Study notes: an antibody Fv against a Chloroflexota response regulator

Target, a response regulator from Chloroflexota (possibly one domain of it): MADAIMIVDDDRDFRTTLHEISQDEGWGVVSTEDGYQAIQLASMSPFDLVFMDIRMPGIDGVETFLKIKETLPECMVVMMTGHADQSLIKKALREGAITCLRKPVSIEQVLEIASKALPQR
Starting binder, an antibody Fv with heavy and light chains: VH: QVQLVESGGGLVKPGGSLRLSCAASGFLIVFFDFTWIRQAPGQGLEWVSYISTDGSTIYYADSVKGRFTISRDNAKNSLFLQMNSLRVEDTAVYYCARGIYQGTLDVWGQGTTVTVSS VL: DIQMTQSPSSLSASVGDRVTITCRASQSIEDDLNWYQQKPGKAPKLLIYAADFLLSGVPSRFSGSGSGTDFTLTISSLQPEDFATYYCQQSYDPEHVTFGQGTRLEIK

The two are predicted to dock like this:
């Protein structure tokens, strides 16, 4: 599988840095800042692991997760949360997100999770 | 099946040491924070220590600071609590617990008993 | 530290009774309050988180309410298996959580 990880986050520096390091590690990584684009990408390619910003303009991370789950029911989703996201956090966990990580989420944390959760290439 | 199993408890004299282990199965610990909680005989629940998902943030209760060390091995899917300079007041059942949402402890082990007695 | 105070310390009630246990925080913890049930010889079990969110698989007779400093656990119709000790716990400081002293619920 060429693409294993999707990052949905509006922080360009975080996305760019993770993309570069993940390519060096041999992971297939796709990143986007847009929940609608994330849904479209999930319909075109199977992803194993998604890191999802829970609050985004337009469509939020939980609504995005629910749509992705329709096409990728086995995909592991980790929400990235800020302060005062309680109602979205409750909904995400009820709907099957693995966990909600408090921002800032470090690059090392993402890579450690990926290295343990993903099949060997 | 999601499970945590503590081990390593026992009887030890004051000043002694024990190392507790917490083995996880049915899930990967790399996704979660962990907390050690203890309960003395006939008493309530007392927080002992916390470790973040990557181990970069660690905190201890004042009563154990400098004597206990929490650690995690994400590759072995296990947590540890090294307990040194044990005191009689450390006598308790020790639980490890998984943090799913901001200190919400949704999975607990069965506990392991530590008895510190001369 | 955020101190959590439960009331009452113990309570006797009959099957079918409505039971209320309260928890007060020493400062506002917003809605970051969890409730646990512990039966003798067993580990605690999470019932409610975020003050009022009932965990999947927990009977609907359990409910939680409150925000800020004052919180309540209610059992609408007590059953024999609800005989246990109940703890509140703040998660407002998730890196240094604290528990109430517990409320022992006994059957008359």
């Amino acid at each position: 599988m060429a693409d294993a990880i999707m990052i949905v986050d509006d922080d360009r520096d975080f996305r760019t840095t993770l993309h570069e390091i993940s390519q060096d590690e041999g992971w297939g990584v796709v990143s986007t800042e847009d929940g609608y684009q994330a849904i479209q990408l999930a319909s075109m390619s199977p992803f194993d692991l998604v890191f999802m910003d829970i609050r985004m303009p337009g469509i939020d991370g939980v609504e995005t997760f629910l749509k992705i789950k329709e096409t990728l029911p086995e995909c592991m989703v980790v929400m990235m949360t800020g302060h005062a996201d309680q109602s979205l956090i409750k909904k995400a966990l009820r709907e099957g997100a693995i966990t909600c990580l408090r921002k800032p989420v470090s690059i090392e944390q993402v890579l450690e999770i990926a290295s343990k959760a993903l099949p060997q290439r | 099946q999601v499970q945590l199993v503590e081990s390593g408890g026992g009887l030890v004299k004051p000043g002694g040491s024990l190392r507790l282990s917490c083995a996880a199965s049915g899930f990967l610990i790399v996704f979660f924070d962990f907390t050690w909680i203890r309960q003395a005989p006939g008493q309530g629940l007392e927080w002992v220590s916390y470790i973040s998902t990557d181990g970069s943030t660690i905190y201890y209760a004042d009563s154990v600071k400098g004597r206990f060390t929490i650690s995690r091995d994400n590759a072995k899917n296990s947590l540890f609590l090294q307990m040194n300079s044990l005191r009689v007041e450390d006598t308790a059942v020790y639980y490890c617990a998984r943090g799913i949402y901001q200190g919400t402890l949704d999975v607990w082990g069965q506990g392991t008993t530590v008895t510190v007695s001369s | 530290d955020i101190q959590m105070t439960q009331s009452p310390s113990s309570l006797s009630a009959s099957v079918g009774d409505r039971v209320t246990i309260t928890c007060r925080a020493s400062q506002s913890i917003e809605d970051d309050l969890n409730w646990y049930q512990q039966k003798p010889g067993k580990a605690p079990k999470l019932l409610i988180y975020a003050a009022d969110f009932l965990l999947s698989g927990v009977p609907s007779r359990f409910s939680g309410s409150g925000s800020g400093t004052d919180f309540t656990l209610t059992i609408s119709s007590l059953q024999p298996e609800d005989f246990a000790t109940y703890y509140c716990q703040q998660s407002y400081d998730p890196e240094h959580v604290t528990f109430g002293q517990g409320t022992r619920l006994e059957i008359k």

Residue numbers run sequentially along each chain. The site on the target combines an oily surface with charged edges. One helix offers Gln86, Ile89, Lys90, Leu93 and Arg94; another offers Glu112, Ile113, Lys116 and Ala117. Between them lie strand residues such as Val78, Thr81, Cys100 and Arg102, and the loop residues Ile98 and Thr99. In the starting pose, the heavy chain covers the second helix and the middle, while the light chain sits over the first helix. Every pose and verdict here is a model's computed view of the interface, not a laboratory result. Each mutant is compared with the incumbent, the best design so far.

Do heavy phenylalanine 31 to histidine and heavy tyrosine 101 to histidine, made together, do anything to binding at all?
Prediction: Yes, they weaken it greatly, and the incumbent stays. Heavy Phe31 lies against target Val78, Ile98, Ile113 and Ala117, while heavy Tyr101 hydrogen-bonds Gln86 and touches Ile89 and Leu93. The mutant has no dependable modelled pose, so its new contacts are unknown. Histidine is more polar than either original residue, which probably suits these oily surroundings less well.

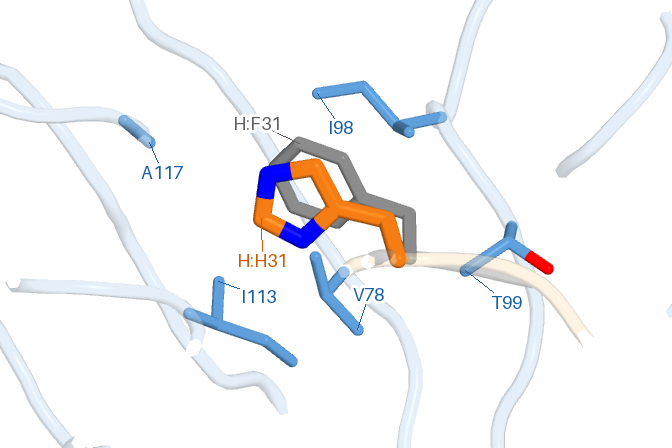
Heavy phenylalanine 31 to histidine, with the old side chain gray, the new one orange and target residues Val78, Ile98, Thr99, Ile113 and Ala117 blue; the mutant is laid onto the earlier pose. Throughout, dashed lines are the polar contacts of just the one model drawn; some don't hold up in repeat predictions, and the text doesn't count them.

Do light tyrosine 49 to arginine and light phenylalanine 53 to isoleucine impair binding of this binder to the target?
Prediction: Yes, binding is plainly impaired, and the incumbent stays. Light Tyr49 makes only slight contact with target Lys90 and Leu93, and light Phe53 rests on Arg94. No reliable pose emerges for the mutant. One likely problem is that arginine 49 brings positive charge towards Lys90, though the pair cannot show which edit costs more.

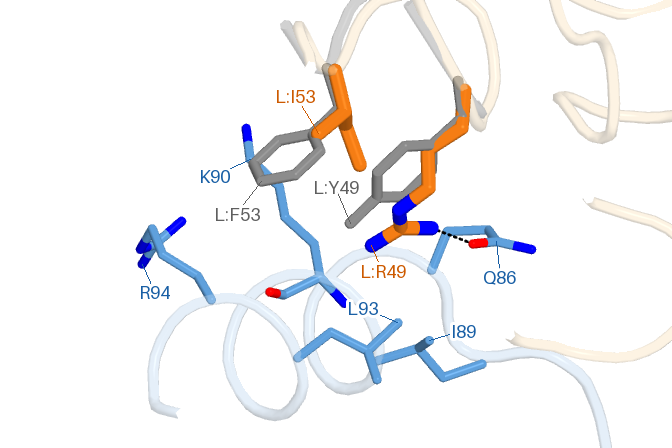
Light tyrosine 49 to arginine and light phenylalanine 53 to isoleucine, near target residues Gln86, Ile89, Lys90, Leu93 and Arg94.

If heavy isoleucine 100 to phenylalanine, heavy tyrosine 101 to serine, heavy glutamine 102 to aspartate and light aspartate 52 to glutamine were the only differences from the incumbent, would binding remain the same?
Prediction: No, it would decrease greatly, so the incumbent stays. Heavy Ile100 touches target Leu93, and its backbone hydrogen-bonds Thr99. Heavy Tyr101 contacts Gln86, Ile89 and Leu93; heavy Gln102 and light Asp52 merely graze Arg102 and Lys90. The mutant's pose is unresolved. Serine is probably too small to replace tyrosine's contacts, but the four edits cannot be separated.

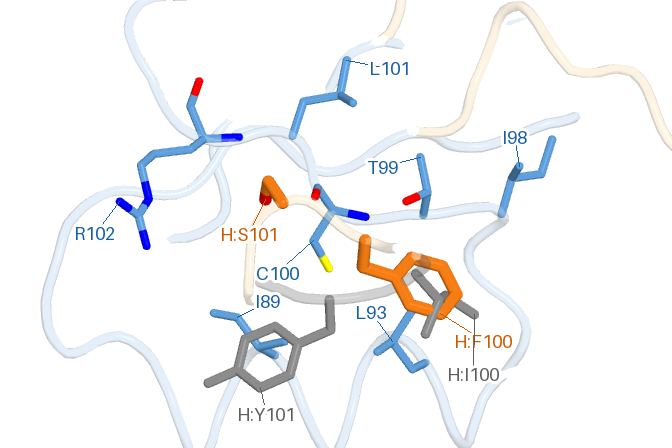
Heavy isoleucine 100 to phenylalanine and heavy tyrosine 101 to serine, laid onto the earlier pose near target residues Ile89, Leu93, Ile98, Thr99, Cys100, Leu101 and Arg102.

Do heavy phenylalanine 32 to isoleucine, heavy aspartate 54 to glutamate, light aspartate 31 to asparagine and light aspartate 32 to lysine do anything to binding at all?
Prediction: Yes, they weaken it greatly, and the incumbent stays. Light Asp32 hydrogen-bonds target Gln86. The others have only marginal contacts: heavy Phe32 with Ile98 and Thr99, heavy Asp54 with Ser106, and light Asp31 with Gln86 and Lys90. The model finds no trustworthy pose for the mutant. Together the light-chain edits replace negative charge with positive near Lys90, a plausible but unisolated cost.

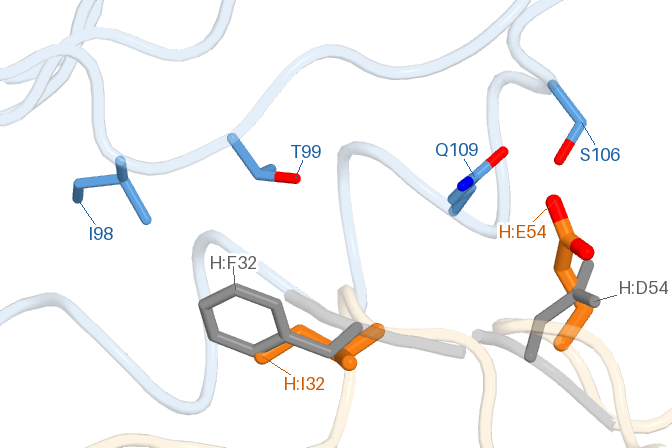
Heavy phenylalanine 32 to isoleucine and heavy aspartate 54 to glutamate, laid onto the earlier pose near target residues Ile98, Thr99, Ser106 and Gln109.

Do heavy tyrosine 101 to arginine and light aspartate 52 to arginine impair binding of this binder to the target?
Prediction: Yes, binding is greatly impaired, and the incumbent stays. Heavy Tyr101 bonds to target Gln86 and touches Ile89 and Leu93; light Asp52 lies just within reach of Lys90. The mutant's arrangement is uncertain. Arginine at heavy 101 would set a charge against an oily patch, a likely penalty, although the light-chain edit may contribute too.

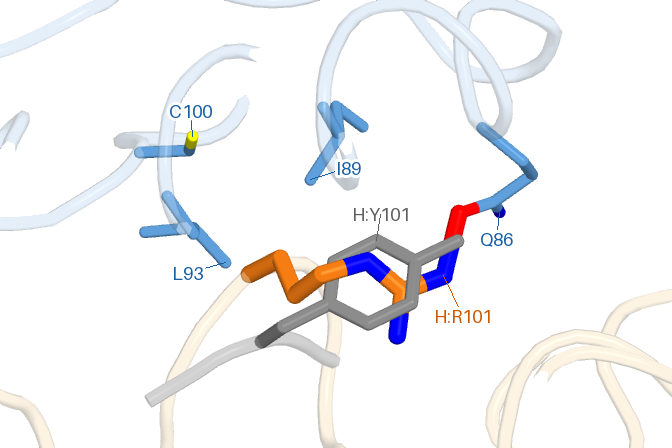
Heavy tyrosine 101 to arginine, near target residues Gln86, Ile89, Leu93 and Cys100.

If light aspartate 31 to glutamate and light aspartate 32 to tyrosine were the only differences from the incumbent, would binding remain the same?
Prediction: No, it would increase, and this mutant becomes the incumbent. Light Asp32's hydrogen bond to target Gln86 gives way to Tyr32's bond to the backbone of His83, with contact against His83 and Gln86. Light Glu31 still only skims Gln86. Elsewhere, heavy Phe32 now touches Ile98 and heavy Asn74 touches Lys116. Tyrosine's larger aromatic surface may help, but the edits were not tested apart.

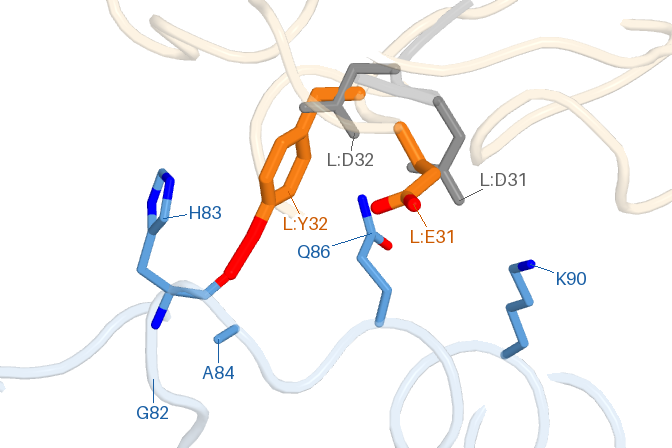
Light aspartate 32 to tyrosine and light aspartate 31 to glutamate, near target residues Gly82, His83, Ala84, Gln86 and Lys90.

Do heavy valine 30 to isoleucine and heavy phenylalanine 32 to isoleucine do anything to binding at all?
Prediction: Yes, they weaken it greatly, and the incumbent stays. Heavy Val30 sits against target Glu112, Ile113 and Lys116, and heavy Phe32 against Ile98 and Thr99. The mutant's pose cannot be trusted. Isoleucine keeps the oily character at both positions but removes an aromatic ring at 32, a possible reason for the loss. The pair leaves each edit's share open.

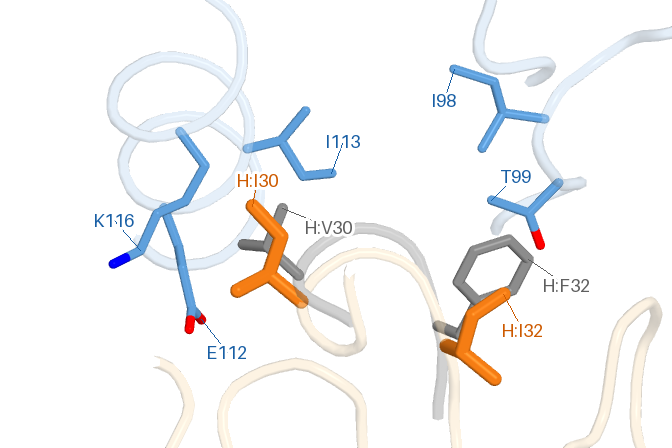
Heavy valine 30 to isoleucine and heavy phenylalanine 32 to isoleucine, near target residues Ile98, Thr99, Glu112, Ile113 and Lys116.

Does light tyrosine 49 to tryptophan impair binding of this binder to the target?
Prediction: No, it improves binding, and this mutant becomes the incumbent. Light Tyr49 touches target Leu93; Trp49 reaches both Leu93 and Lys90. The larger aromatic surface plausibly accounts for the wider contact. As the only edit, it can be credited with the predicted gain.

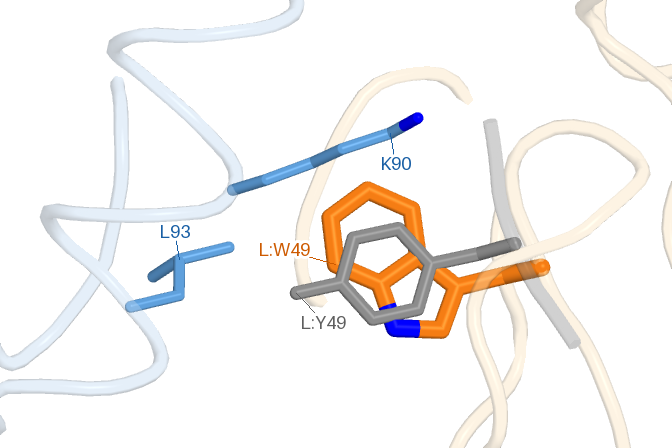
Light tyrosine 49 to tryptophan, near target residues Lys90 and Leu93.

If light glutamate 31 to tyrosine and light phenylalanine 53 to isoleucine were the only differences from the incumbent, would binding remain the same?
Prediction: No, it would plainly decrease, so the incumbent stays. Light Tyr31 gains a hydrogen bond to the backbone of target His83 and contact with Gln86, and light Tyr32 gains a bond to His83. Yet Ile53 keeps only Lys90 where Phe53 also covers Arg94, Tyr32 leaves Gln86, and light Asp52 loses its salt bridge to Lys90. The lost charge pairing may outweigh the new bonds.

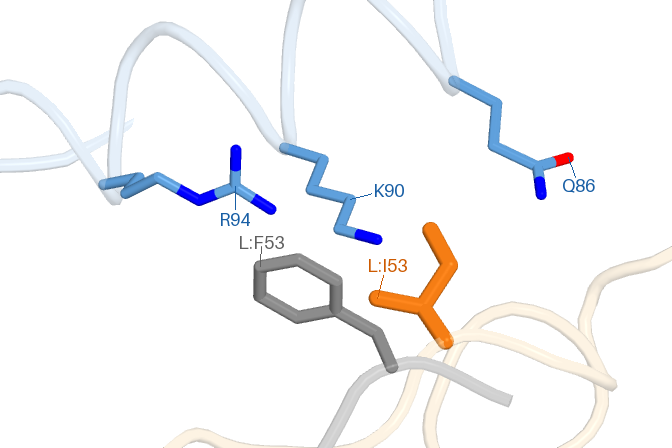
Light phenylalanine 53 to isoleucine, near target residues Gln86, Lys90 and Arg94.

Do heavy phenylalanine 32 to serine and light proline 94 to arginine do anything to binding at all?
Prediction: Yes, they weaken it greatly, and the incumbent stays. Heavy Phe32 covers target Ile98 and Thr99, while light Pro94 is only marginally near Arg102. No firm pose is available for the mutant. Serine is small and polar, so it probably cannot replace the phenylalanine's oily contact; arginine near Arg102 may add to the trouble.

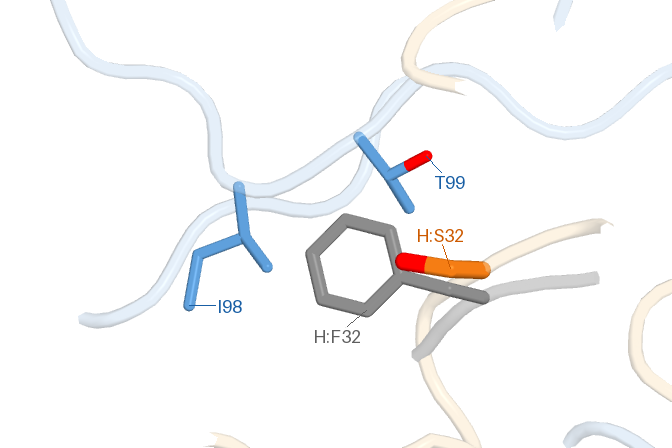
Heavy phenylalanine 32 to serine, near target residues Ile98 and Thr99.

Do heavy phenylalanine 34 to methionine, heavy threonine 53 to serine, heavy tyrosine 101 to phenylalanine and heavy glutamine 102 to glutamate impair binding of this binder to the target?
Prediction: No, they improve binding, and this mutant becomes the incumbent. Heavy Phe101 gives up Tyr101's hydrogen bond to target Gln86 but touches Thr81, Ile89 and Cys100. Heavy Glu102 forms a salt bridge with Arg102, where Gln102 made only slight contact. Ser53 keeps the bond to Gln109, and position 34 has no steady target contact before or after. Light Tyr32 loses its contacts with His83. Opposite charges at 102 offer a sensible partial explanation, but credit belongs to the set.

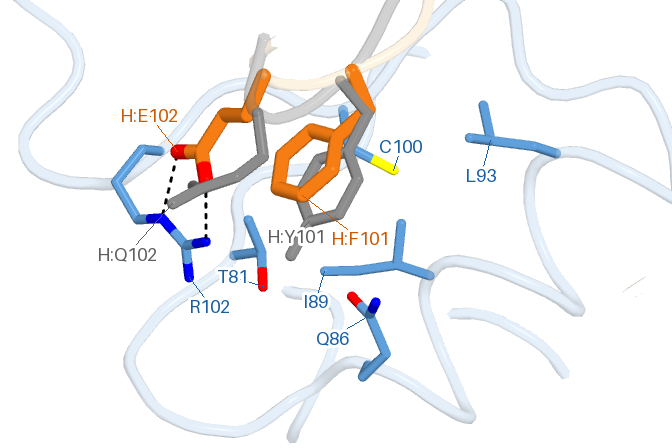
Heavy tyrosine 101 to phenylalanine and heavy glutamine 102 to glutamate, near target residues Thr81, Gln86, Ile89, Leu93, Cys100 and Arg102.

If heavy valine 30 to tryptophan were the only difference from the incumbent, would binding remain the same?
Prediction: No, it would decrease greatly, so the incumbent stays. Heavy Val30 contacts target Glu112, Ile113 and Lys116; the tryptophan mutant has no settled pose. Tryptophan is far bulkier, so crowding is the likely problem. Here the edit stands alone, and the predicted loss is its own.

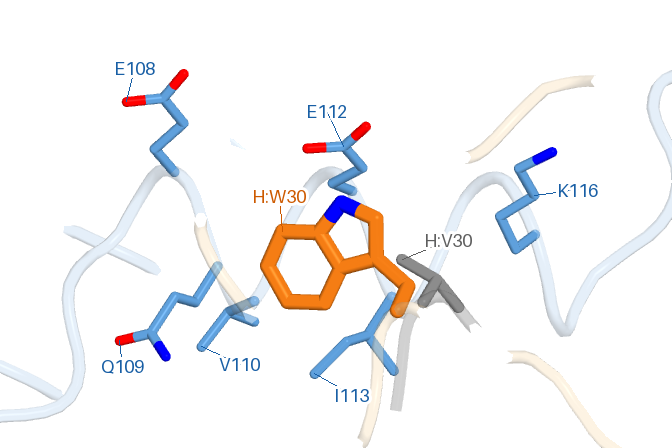
Heavy valine 30 to tryptophan, near target residues Glu108, Gln109, Val110, Glu112, Ile113 and Lys116.

Do heavy phenylalanine 31 to glycine, heavy serine 53 to threonine, heavy aspartate 54 to proline and light phenylalanine 53 to leucine do anything to binding at all?
Prediction: Yes, they weaken it greatly, and the incumbent stays. Heavy Phe31 spans target Val78, Ile98, Thr99, Ile113 and Ala117. Heavy Ser53 bonds to Gln109, heavy Asp54 touches it, and light Phe53 covers Lys90 and Arg94. The mutant's contacts are unresolved. Glycine has no side chain to fill phenylalanine's place, a probable major loss, though not an isolated one.

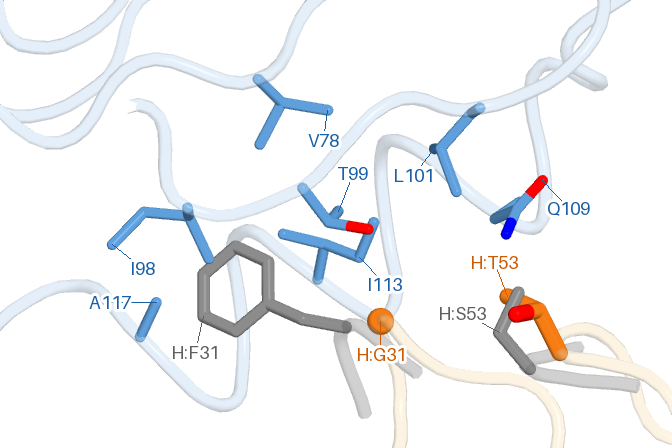
Heavy phenylalanine 31 to glycine and heavy serine 53 to threonine, laid onto the earlier pose near target residues Val78, Ile98, Thr99, Leu101, Gln109, Ile113 and Ala117.

Do heavy isoleucine 100 to leucine and light proline 94 to leucine impair binding of this binder to the target?
Prediction: No, they improve binding, and this mutant becomes the incumbent. Heavy Leu100 keeps Ile100's contact with target Leu93 and its backbone hydrogen bond to Thr99. Light position 94 has no steady target contact either way. Heavy Phe101 gains Arg102, while heavy Phe31 loses Thr99. These small shifts do not clearly explain the gain, and neither edit can claim it alone.

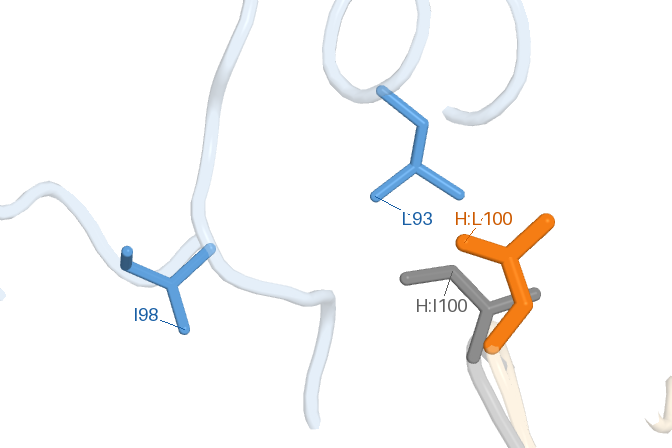
Heavy isoleucine 100 to leucine, near target residues Leu93 and Ile98.

If heavy threonine 57 to aspartate were the only difference from the incumbent, would binding remain the same?
Prediction: Yes, it would remain about the same, and the incumbent stays. Neither heavy Thr57 nor Asp57 has a steady target contact. The added negative charge apparently lies too far from the interface to matter much.

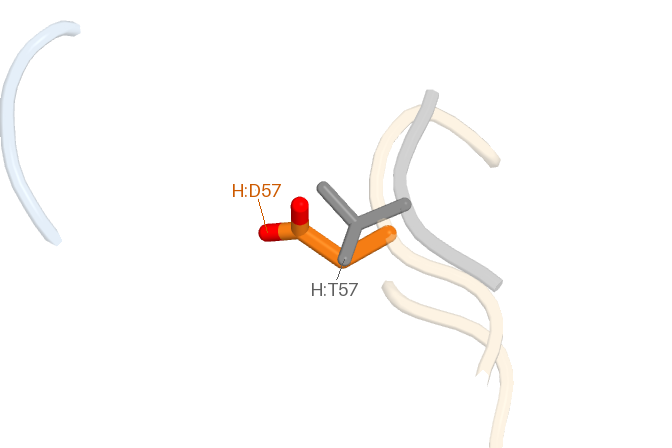
Heavy threonine 57 to aspartate, with no target residue close enough to be drawn.

Do light leucine 54 to proline and light serine 91 to aspartate do anything to binding at all?
Prediction: Not really; together they are about neutral, and the incumbent stays. Light Leu54 has no steady target contact, and Pro54 only brushes target Arg94. Light position 91 stays out of contact with either residue. With so little changed at the interface, a flat result is unsurprising.

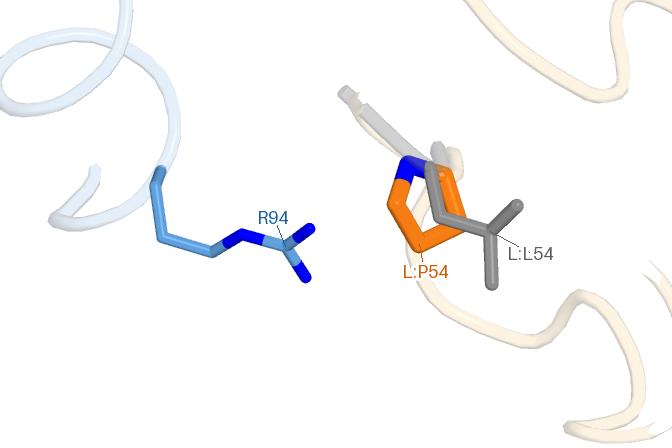
Light leucine 54 to proline, near target residue Arg94.

Do heavy phenylalanine 101 to tyrosine and light tyrosine 32 to asparagine impair binding of this binder to the target?
Prediction: Yes, binding is plainly impaired, and the incumbent stays. Heavy Phe101 touches target Thr81, Ile89, Cys100 and Arg102; Tyr101 keeps only Ile89. Light Asn32 swaps Tyr32's contact with Gln86 for a hydrogen bond to it. Heavy Leu100 also loses its backbone bond to Thr99, and light Trp49 loses Ile89. The more polar pair probably suits this surface less well, but the edits share the blame.

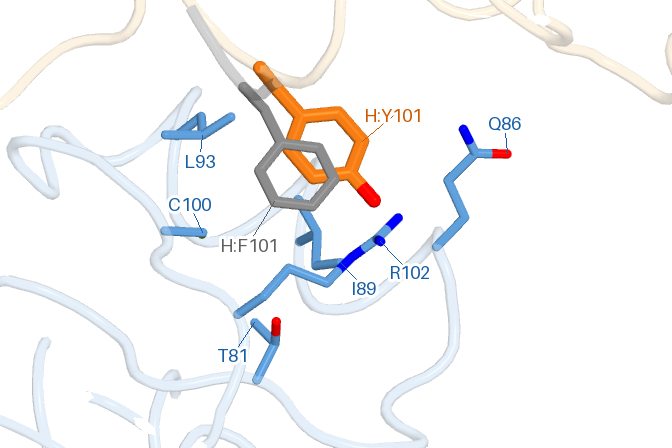
Heavy phenylalanine 101 to tyrosine, near target residues Thr81, Gln86, Ile89, Leu93, Cys100 and Arg102.

The overall best is the mutant carrying heavy leucine 100 and light leucine 94 along with all the edits kept before them. It is predicted to bind far better than the starting design, with a confident modelled interface.
Final binder: VH: QVQLVESGGGLVKPGGSLRLSCAASGFLIVFFDMTWIRQAPGQGLEWVSYISSDGSTIYYADSVKGRFTISRDNAKNSLFLQMNSLRVEDTAVYYCARGLFEGTLDVWGQGTTVTVSS VL: DIQMTQSPSSLSASVGDRVTITCRASQSIEEYLNWYQQKPGKAPKLLIWAADFLLSGVPSRFSGSGSGTDFTLTISSLQPEDFATYYCQQSYDLEHVTFGQGTRLEIK

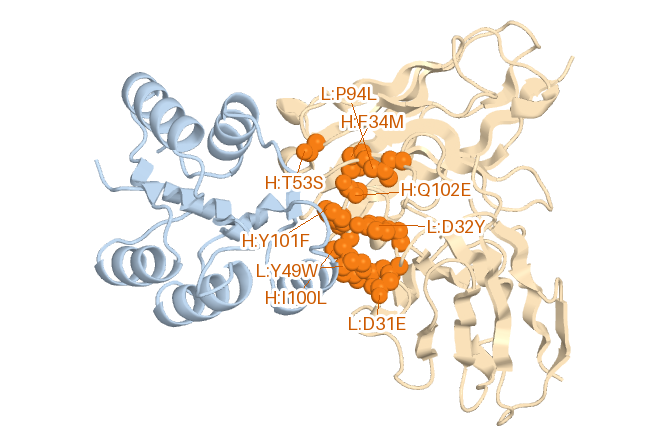
The whole final complex, with the target pale blue, the binder pale orange and the side chains that differ from the start shown as orange spheres.

What does this target want from a binder? The predictions favor oily side chains on the heavy chain: Phe31 over Val78, Ile98, Ile113 and Ala117, and Phe32 over Ile98 and Thr99. Every replacement at these two fails, though always alongside other edits. Val30 should stay compact beside Glu112, Ile113 and Lys116: tryptophan fails alone, and isoleucine fails in a pair. At heavy 101, phenylalanine appears in the best design, while histidine, serine and arginine all accompany large losses. Leucine at 100 accompanies a gain, and its backbone bonds Thr99.

Charge belongs at the edges. Heavy Glu102 pairs with Arg102, and light Glu31 and Asp52 pair with Lys90, so added positive charge nearby is best avoided. On the light chain, tryptophan 49 has the clearest support, tyrosine 32 is favored within combinations, and phenylalanine 53 spans Lys90 and Arg94 better than isoleucine does. Heavy Ser53 keeps a bond to Gln109. Away from the contacts, as at heavy 57, edits can matter little. Where edits came together, these preferences remain provisional.